# A nanobody against a Corynebacterium mastitidis cytoplasmic protein

Target, a cytoplasmic protein from Corynebacterium mastitidis (possibly one domain of it): MGIDHHRLYAETTELSESLPGAEVYSFTPGWEAARVCGKWFMLTTVLKEERIVILKAAPEDAMALRQMYREITTGYHMNKRHWITVRAGGGMSAELLRELVTDSYRAVLGTIPRSRRPLGWERYLA

Starting nanobody, numbered sequentially along the chain: EVQLVESGGGLVRAGGSLRLSCAASLRGLGGSLYLMGWFRQDPGKEREFVAAILNIDGRTSYPDSVKGRFTISKDNARNAVYLQMNNLKPEDTAVYYCAVRRLGGPDPENYYYWGQGTQVTVSS

A model of the two together, with the target as the first chain:
């Protein structure tokens, strides 16, 4: 069962804020981002009256996901190889969305030296 | 550990069908999203993507070269992935590999785990 654009925003921001060391904040009018240790793993805005969520993904994952879901396209204003744009729709379940957000967080967390990772990081990388 | 074992390959006449099977043990594969799929390879060439299925909701992907003729499916109860190949053509001749990869993760090597391969030969 797919999510609507209100749930897309709420589920994404709520999950992002719940992840260890993560912070959702407004970095410019109309845009919110989630960061961990100063690095973004989620961005969100309204584009042409549609909520979009932008998440990090490995290039091969991004390509596969775009082929499988109409709701997933290349990253808006981000590196197209490493970021995807997620939209509401029938193919975008809450379960899938949560996994994509968690995977983006996990990808960014892995670039952070172990000594600087937030408490509780082990649950996501081990 | 991850173990993938293909079966079902063989010799078939053009226009015929084959069903490939992949018995999978995914113990040790982290994460919650993973792709299972099939690739094929002719000697001296790069591996070619053939089909993939995503674990969470069974979404599939195919290149144009096999779309409409090949169908990937998954049987969670048997820990098996299948490739139904219909209307086979001589150009489908190749070694077919079962593969799995985890999506998302901190490891820069988001690589596939591979089976040993099974030969499919399509004769005129």
């Amino acid at each position: 069962m797919g999510i609507d654009h209100h749930r897309l925003y709420a589920e994404t921001t709520e999950l992002s804020e719940s992840l260890p060391g993560a912070e959702v904040y407004s970095f410019t009018p109309g845009w919110e981002a989630a960061r961990v240790c100063g690095k973004w793993f989620m961005l969100t805005t309204v584009l042409k009256e549609e909520r979009i969520v932008i998440l990090k993904a490995a290039p091969e994952d991004a390509m596969a996901l775009r082929q499988m879901y109409r709701e997933i396209t290349t990253g808006y204003h981000m590196n197209k190889r490493h970021w995807i744009t997620v939209r509401a729709g029938g193919g975008m379940s809450a379960e899938l969305l949560r996994e994509l957000v968690t995977d983006s967080y996990r990808a960014v967390l892995g670039t952070i030296p172990r000594s600087r990772r937030p408490l509780g990081w082990e649950r996501y990388l081990a | 550990e991850v173990q993938l074992v293909e079966s079902g390959g063989g010799l078939v006449r053009a226009g015929g069908s084959l069903r490939l099977s992949c018995a999978a043990s995914l113990r040790g594969l982290g994460g919650s999203l993973y792709l299972m799929g099939w690739f094929r390879q002719d000697p001296g060439k790069e591996r070619e993507f053939v089909a993939a299925i995503l674990n969470i909701d069974g979404r599939t992907s195919y290149p144009d070269s096999v779309k409409g003729r090949f169908t990937i499916s998954k049987d969670n109860a048997r820990n098996a992935v299948y490739l139904q190949m219909n209307n086979l053509k001589p150009e489908d001749t190749a070694v077919y590999y079962c593969a799995v990869r985890r999506l998302g993760g901190p490891d820069p090597e988001n690589y596939y785990y591979w089976g040993q391969g099974t030969q499919v030969t399509v004769s005129s």

All structures and binding outcomes here are computer predictions, not measurements.

## Ser61Ala

In the nanobody's CDR2, Ser61 hydrogen-bonds to target Gln67 and rests against Met68. Ser61Ala is predicted to be a large loss for binding, so the starting design remains the current lead.

Alanine cannot make that hydrogen bond, but it packs against target Ala64, Gln67 and Met68. Nanobody Tyr62 gains a backbone hydrogen bond to Gln67, while Ser32 loses touch with target Glu99. These mixed shifts do not explain so large a drop.

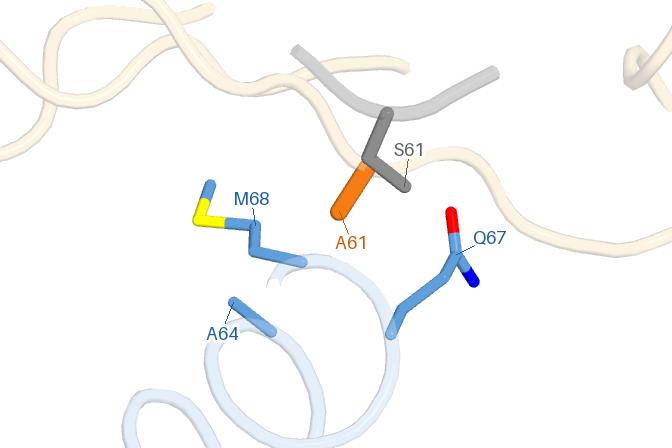
Ser61Ala with target Ala64, Gln67 and Met68, showing the old side chain in gray, the new one in orange and target residues in blue. These views use one predicted model apiece and draw its polar contacts as dashes; a bond that most other predictions lack is treated as absent in the text.

## Gly104Lys

Gly104, in CDR3, hydrogen-bonds through its backbone to target Asp61. Predicted affinity after Gly104Lys stands far below that of the current lead, which is kept.

The candidate has no reliable modelled pose. Lysine might seem a good partner for an aspartate, but the loop may need glycine's small size or flexibility to bring its backbone close.

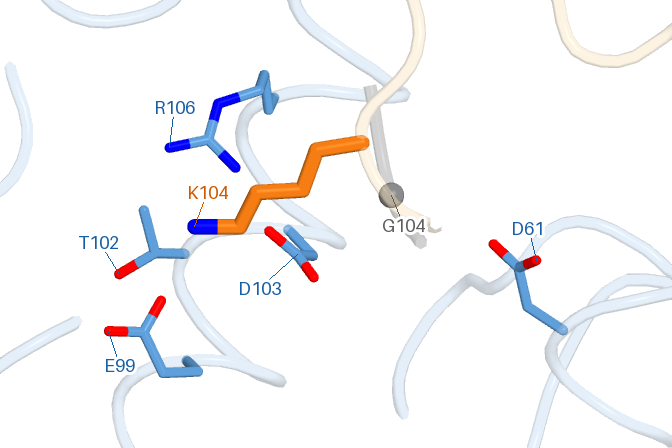
Gly104Lys laid onto the current lead's pose, with target Asp61, Glu99, Asp103 and Arg106.

## Pro106Gly

Further along CDR3, Pro106 lies against Leu125 in a target loop. Swapping in glycine is expected to leave the nanobody a weaker binder, and proline stays.

Glycine makes no consistent contact with the target. Removing the ring probably costs both a hydrophobic contact and some stiffness in CDR3.

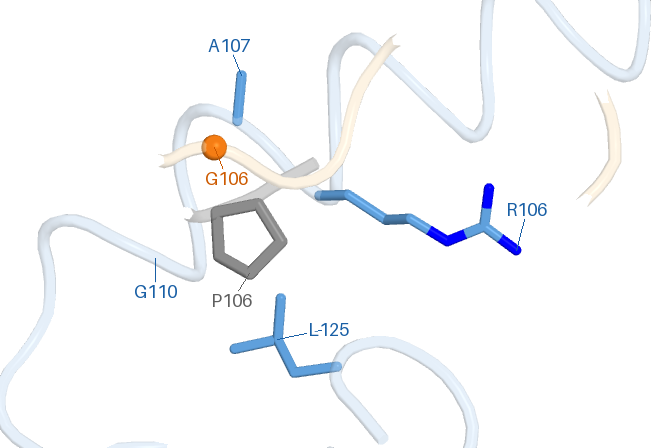
Pro106Gly with target Arg106, Ala107, Gly110 and Leu125.

## Gly104Arg

This candidate puts arginine at the CDR3 glycine whose backbone bonds to target Asp61. The change is a large predicted loss for binding and is dropped.

As with lysine, no dependable pose emerges. Both results suggest that a long, positive side chain is hard to accommodate here, even beside an acidic residue.

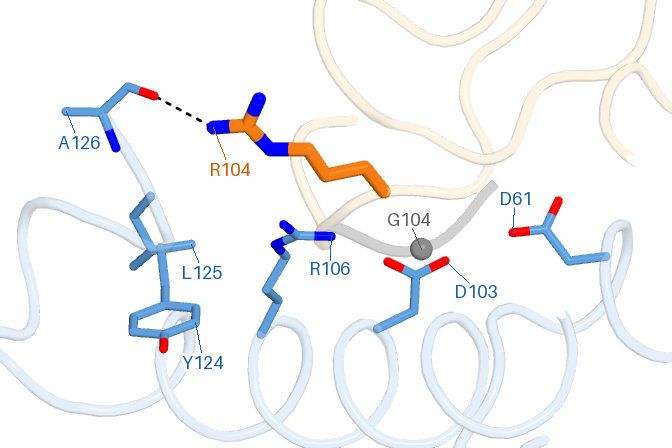
Gly104Arg with target Asp61, Asp103, Arg106 and Leu125.

## Asp57Asn

Asp57, in CDR2, hydrogen-bonds to and packs against Tyr69 in a target loop. Computed affinity after Asp57Asn falls far below that of the current lead, so aspartate is retained.

The model cannot place this candidate with confidence. Asparagine has nearly the same shape but no charge, which suggests that the carboxylate matters, perhaps as the stronger hydrogen-bond acceptor.

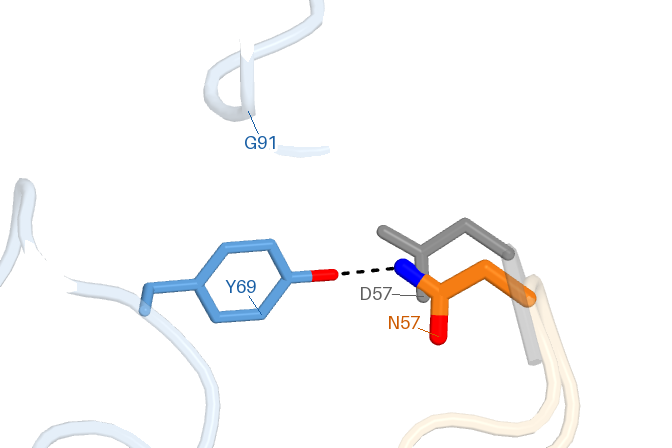
Asp57Asn with target Tyr69 and Gly91.

## Asp57Gly

Here the same partner of target Tyr69 loses its side chain entirely. Swapping in glycine is predicted to make a weaker binder, and the current lead is unchanged.

Gly57 only grazes Tyr69. Nanobody Ile56 gains a backbone hydrogen bond to that tyrosine, while Leu54 loses contact with target Met68. The new bond may partly compensate for the missing carboxylate, which would explain why glycine costs less than asparagine.

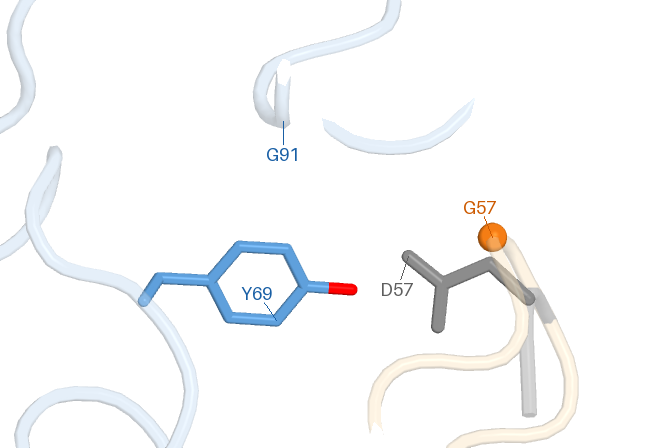
Asp57Gly with target Tyr69 and Gly91.

## Leu35Gly

Leu35, in CDR1, packs against Met68 on a target helix. Leu35Gly is a large loss for binding in the model and is not carried forward.

No convincing pose is found. Leucine suits methionine's nonpolar side chain, and removing it likely leaves a gap beside a residue that CDR2 also leans on.

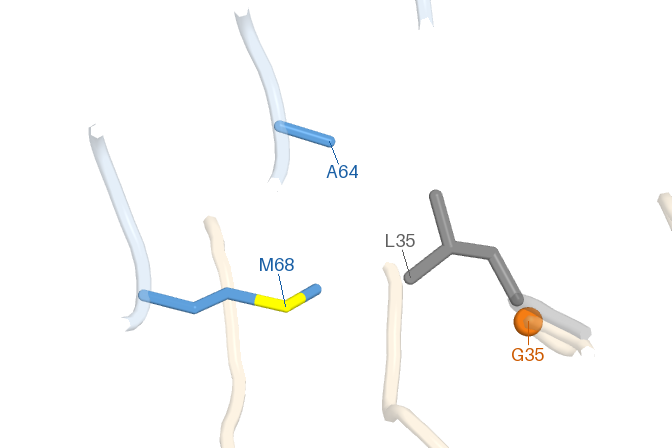
Leu35Gly with target Ala64 and Met68.

## Leu33Phe

Leu33, also in CDR1, sits against Leu96 and Glu99 on another target helix. Expected affinity after Leu33Phe stands well below that of the current lead, a large drop, and leucine stays.

The candidate's placement is uncertain. Phenylalanine is also hydrophobic, so the likely difficulty is fitting its larger, rigid ring against the helix.

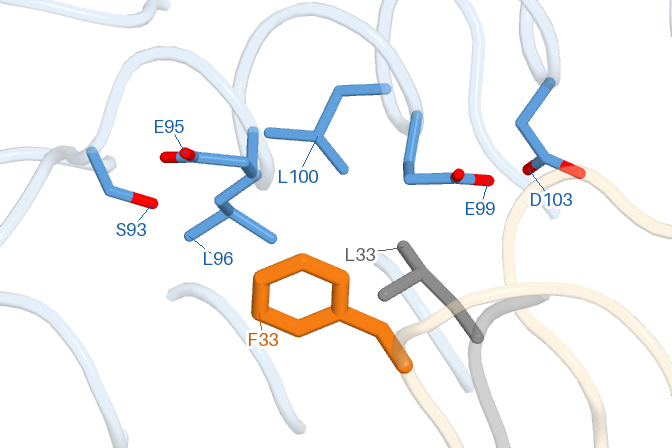
Leu33Phe with target Glu95, Leu96, Glu99 and Leu100.

## Ser32Glu

Neighboring Ser32 in CDR1 rests on target Glu99. Swapping in glutamate is expected to weaken binding, so the starting design still leads.

Glu32 hardly reaches Glu99. Repulsion between the two negative charges is a plausible cause.

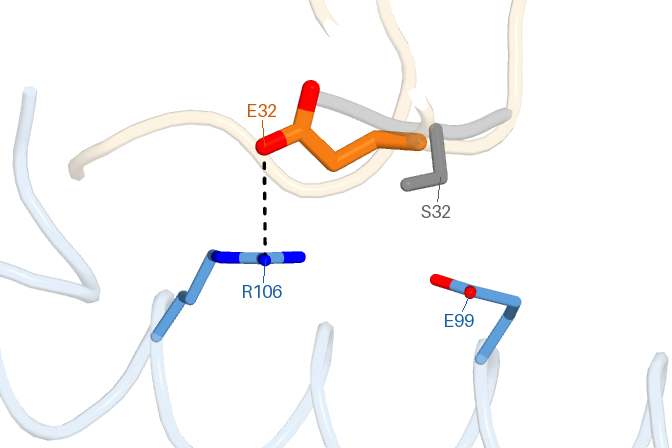
Ser32Glu with target Glu99 and Arg106.

## Ser61Arg

This change returns to the CDR2 serine that hydrogen-bonds to target Gln67 and touches Met68. Ser61Arg is a predicted gain for binding and becomes the current lead.

Arginine packs against both residues, with no hydrogen bond seen in this model, and nanobody Leu54 loses contact with Met68. Serine's hydroxyl therefore appears dispensable. Arginine's long chain may cover this helix in a way that alanine cannot.

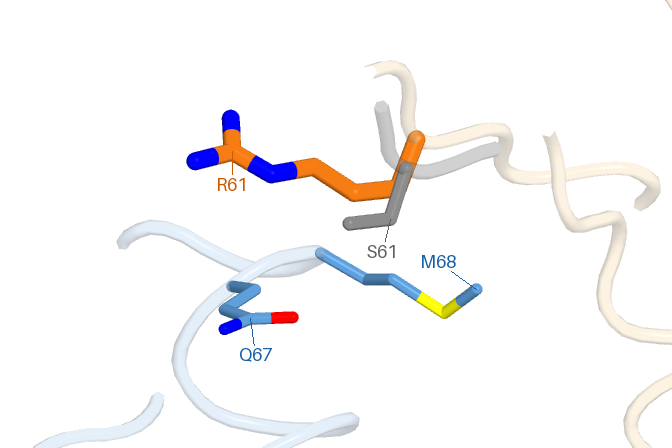
Ser61Arg with target Gln67 and Met68.

## Leu35Trp

On the Arg61 background, tryptophan replaces the CDR1 leucine that packs against target Met68. Modelled affinity after Leu35Trp stands far below that of the current lead, and the change is discarded.

Trp35 holds no stable target contact. Nanobody Ser32 also loses its packing on Glu99, and Arg59 its packing on Met68. The bulky ring probably disturbs the surrounding fit. Taken with the glycine result, this points to a medium-sized side chain here.

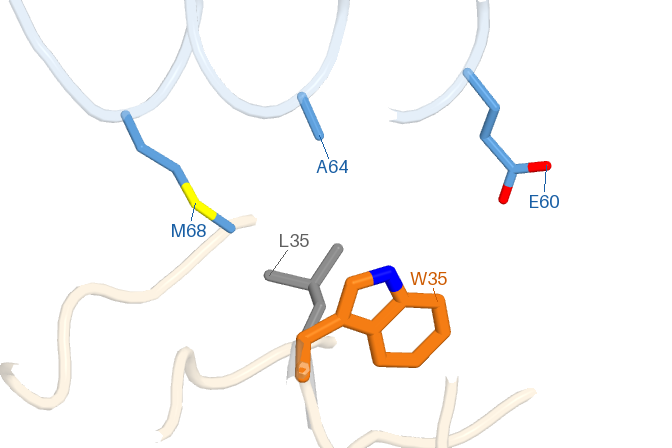
Leu35Trp with target Glu60, Ala64 and Met68.

## Ile56Lys

Ile56, in CDR2, packs against target Glu95 and Leu96. Swapping in lysine is predicted to leave a much weaker binder, so isoleucine is kept.

The model settles on no trustworthy pose. Lysine could in principle pair with Glu95, but nonpolar packing against Leu96 seems to matter more.

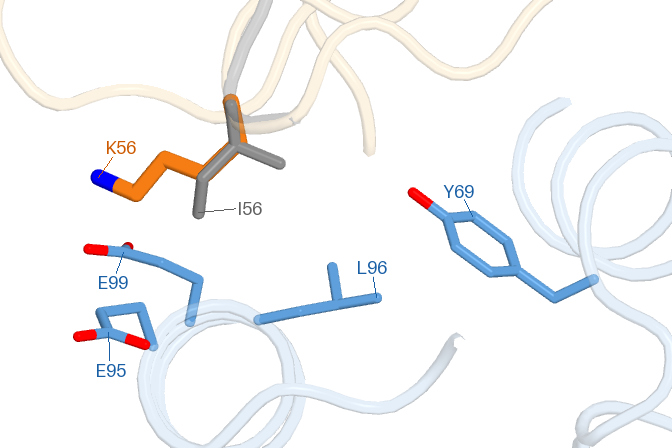
Ile56Lys laid onto the current lead's pose, with target Tyr69, Glu95, Leu96 and Glu99.

## Ser32Gly

In the current lead, CDR1 Ser32 both touches and hydrogen-bonds to target Glu99. Ser32Gly is a computed gain for binding and joins Arg61 in the new lead.

Glycine makes only marginal contact with Glu99, so direct contacts do not explain the gain. It may let CDR1 settle more comfortably, without the charge clash that glutamate could bring.

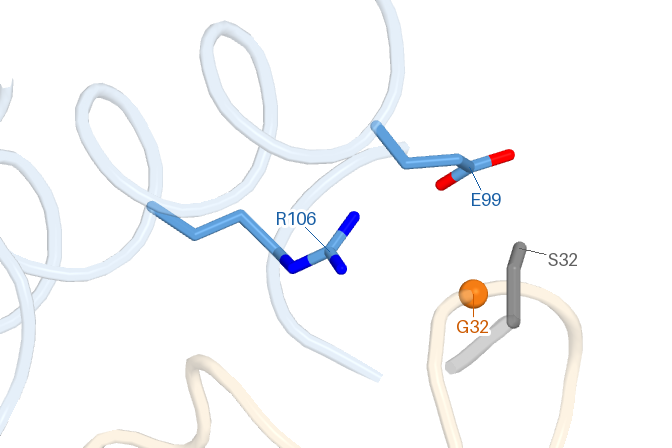
Ser32Gly with target Glu99 and Arg106.

## Arg59Pro

Arg59, in CDR2, hydrogen-bonds to the backbone of target Met68 and packs against Met68 and Tyr69. Predicted affinity after Arg59Pro stands far below that of the current lead, and arginine stays.

No pose is predicted with confidence. Proline lacks arginine's reach and hydrogen-bond donors, and it may also distort CDR2. This candidate cannot separate those effects.

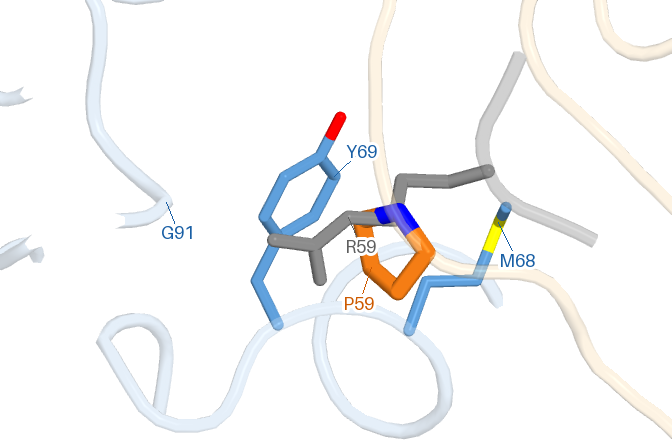
Arg59Pro with target Met68, Tyr69 and Gly91.

## Ile56Leu

This candidate replaces the CDR2 isoleucine lying against target Glu95 and Leu96 with its isomer. Swapping in leucine is expected to leave an about equally good binder, and the current lead keeps isoleucine.

Leucine packs against the same residues. Nonpolar character and size seem to count for more here than where the side chain branches.

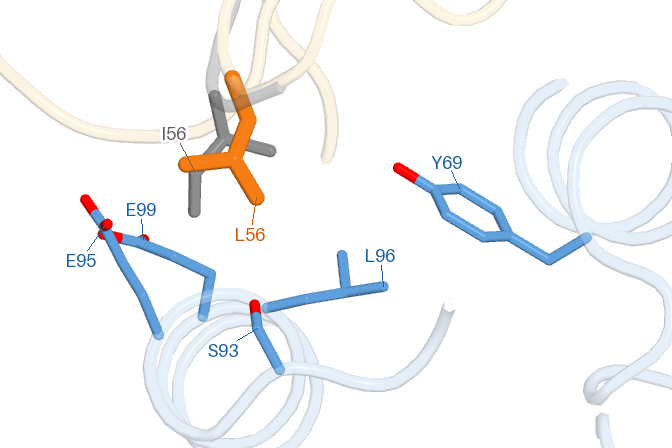
Ile56Leu with target Tyr69, Glu95, Leu96 and Glu99.

## The Ser32Gly and Ser61Arg design

The best design overall carries Ser32Gly and Ser61Arg: EVQLVESGGGLVRAGGSLRLSCAASLRGLGGGLYLMGWFRQDPGKEREFVAAILNIDGRTRYPDSVKGRFTISKDNARNAVYLQMNNLKPEDTAVYYCAVRRLGGPDPENYYYWGQGTQVTVSS

It is predicted to bind better than the starting nanobody, with moderate confidence in the interface. In this final model, Arg61 packs against target Ala64, Gln67 and Met68, and also hydrogen-bonds to Gln67.

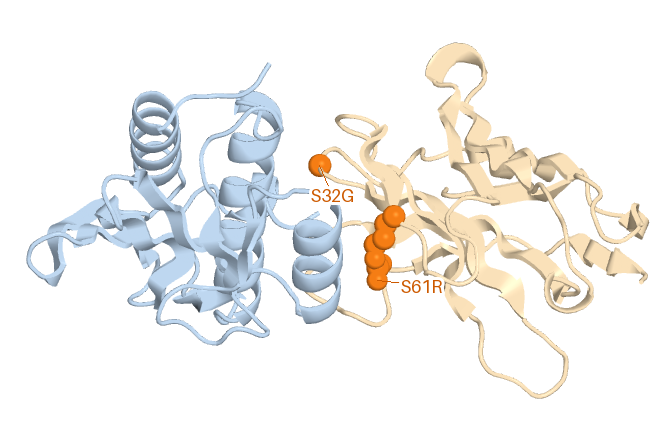
The final complex, with the target in pale blue, the nanobody in pale orange and the changed side chains as orange spheres.

## What the predictions favor

The predictions favor medium-sized aliphatic side chains against the target's helices: nanobody Leu35 on Met68, Leu33 on Leu96, Glu99 and Leu100, and isoleucine or leucine at 56 on Glu95 and Leu96. Around target Gln67, Met68 and Tyr69, they favor a carboxylate at nanobody position 57 and arginines at 59 and 61. Glycine is preferred at 32.

In CDR3, they favor Gly104 for its backbone bond to target Asp61, and Pro106 against target Leu125. Nanobody Arg101 forms salt bridges with target Glu60 and Asp61, Leu103 packs on Asp61 and Leu65, and Tyr112 hydrogen-bonds to Glu60. Those positions are untested, as is Leu54 against target Tyr69.

The predictions disfavor aromatic bulk at 33 or 35, glutamate at 32, proline at 59, alanine at 61, asparagine at 57, and glycine at 35, 57 or 106. They also argue against lysine at 56 and lysine or arginine at 104, despite the acidic target residues nearby.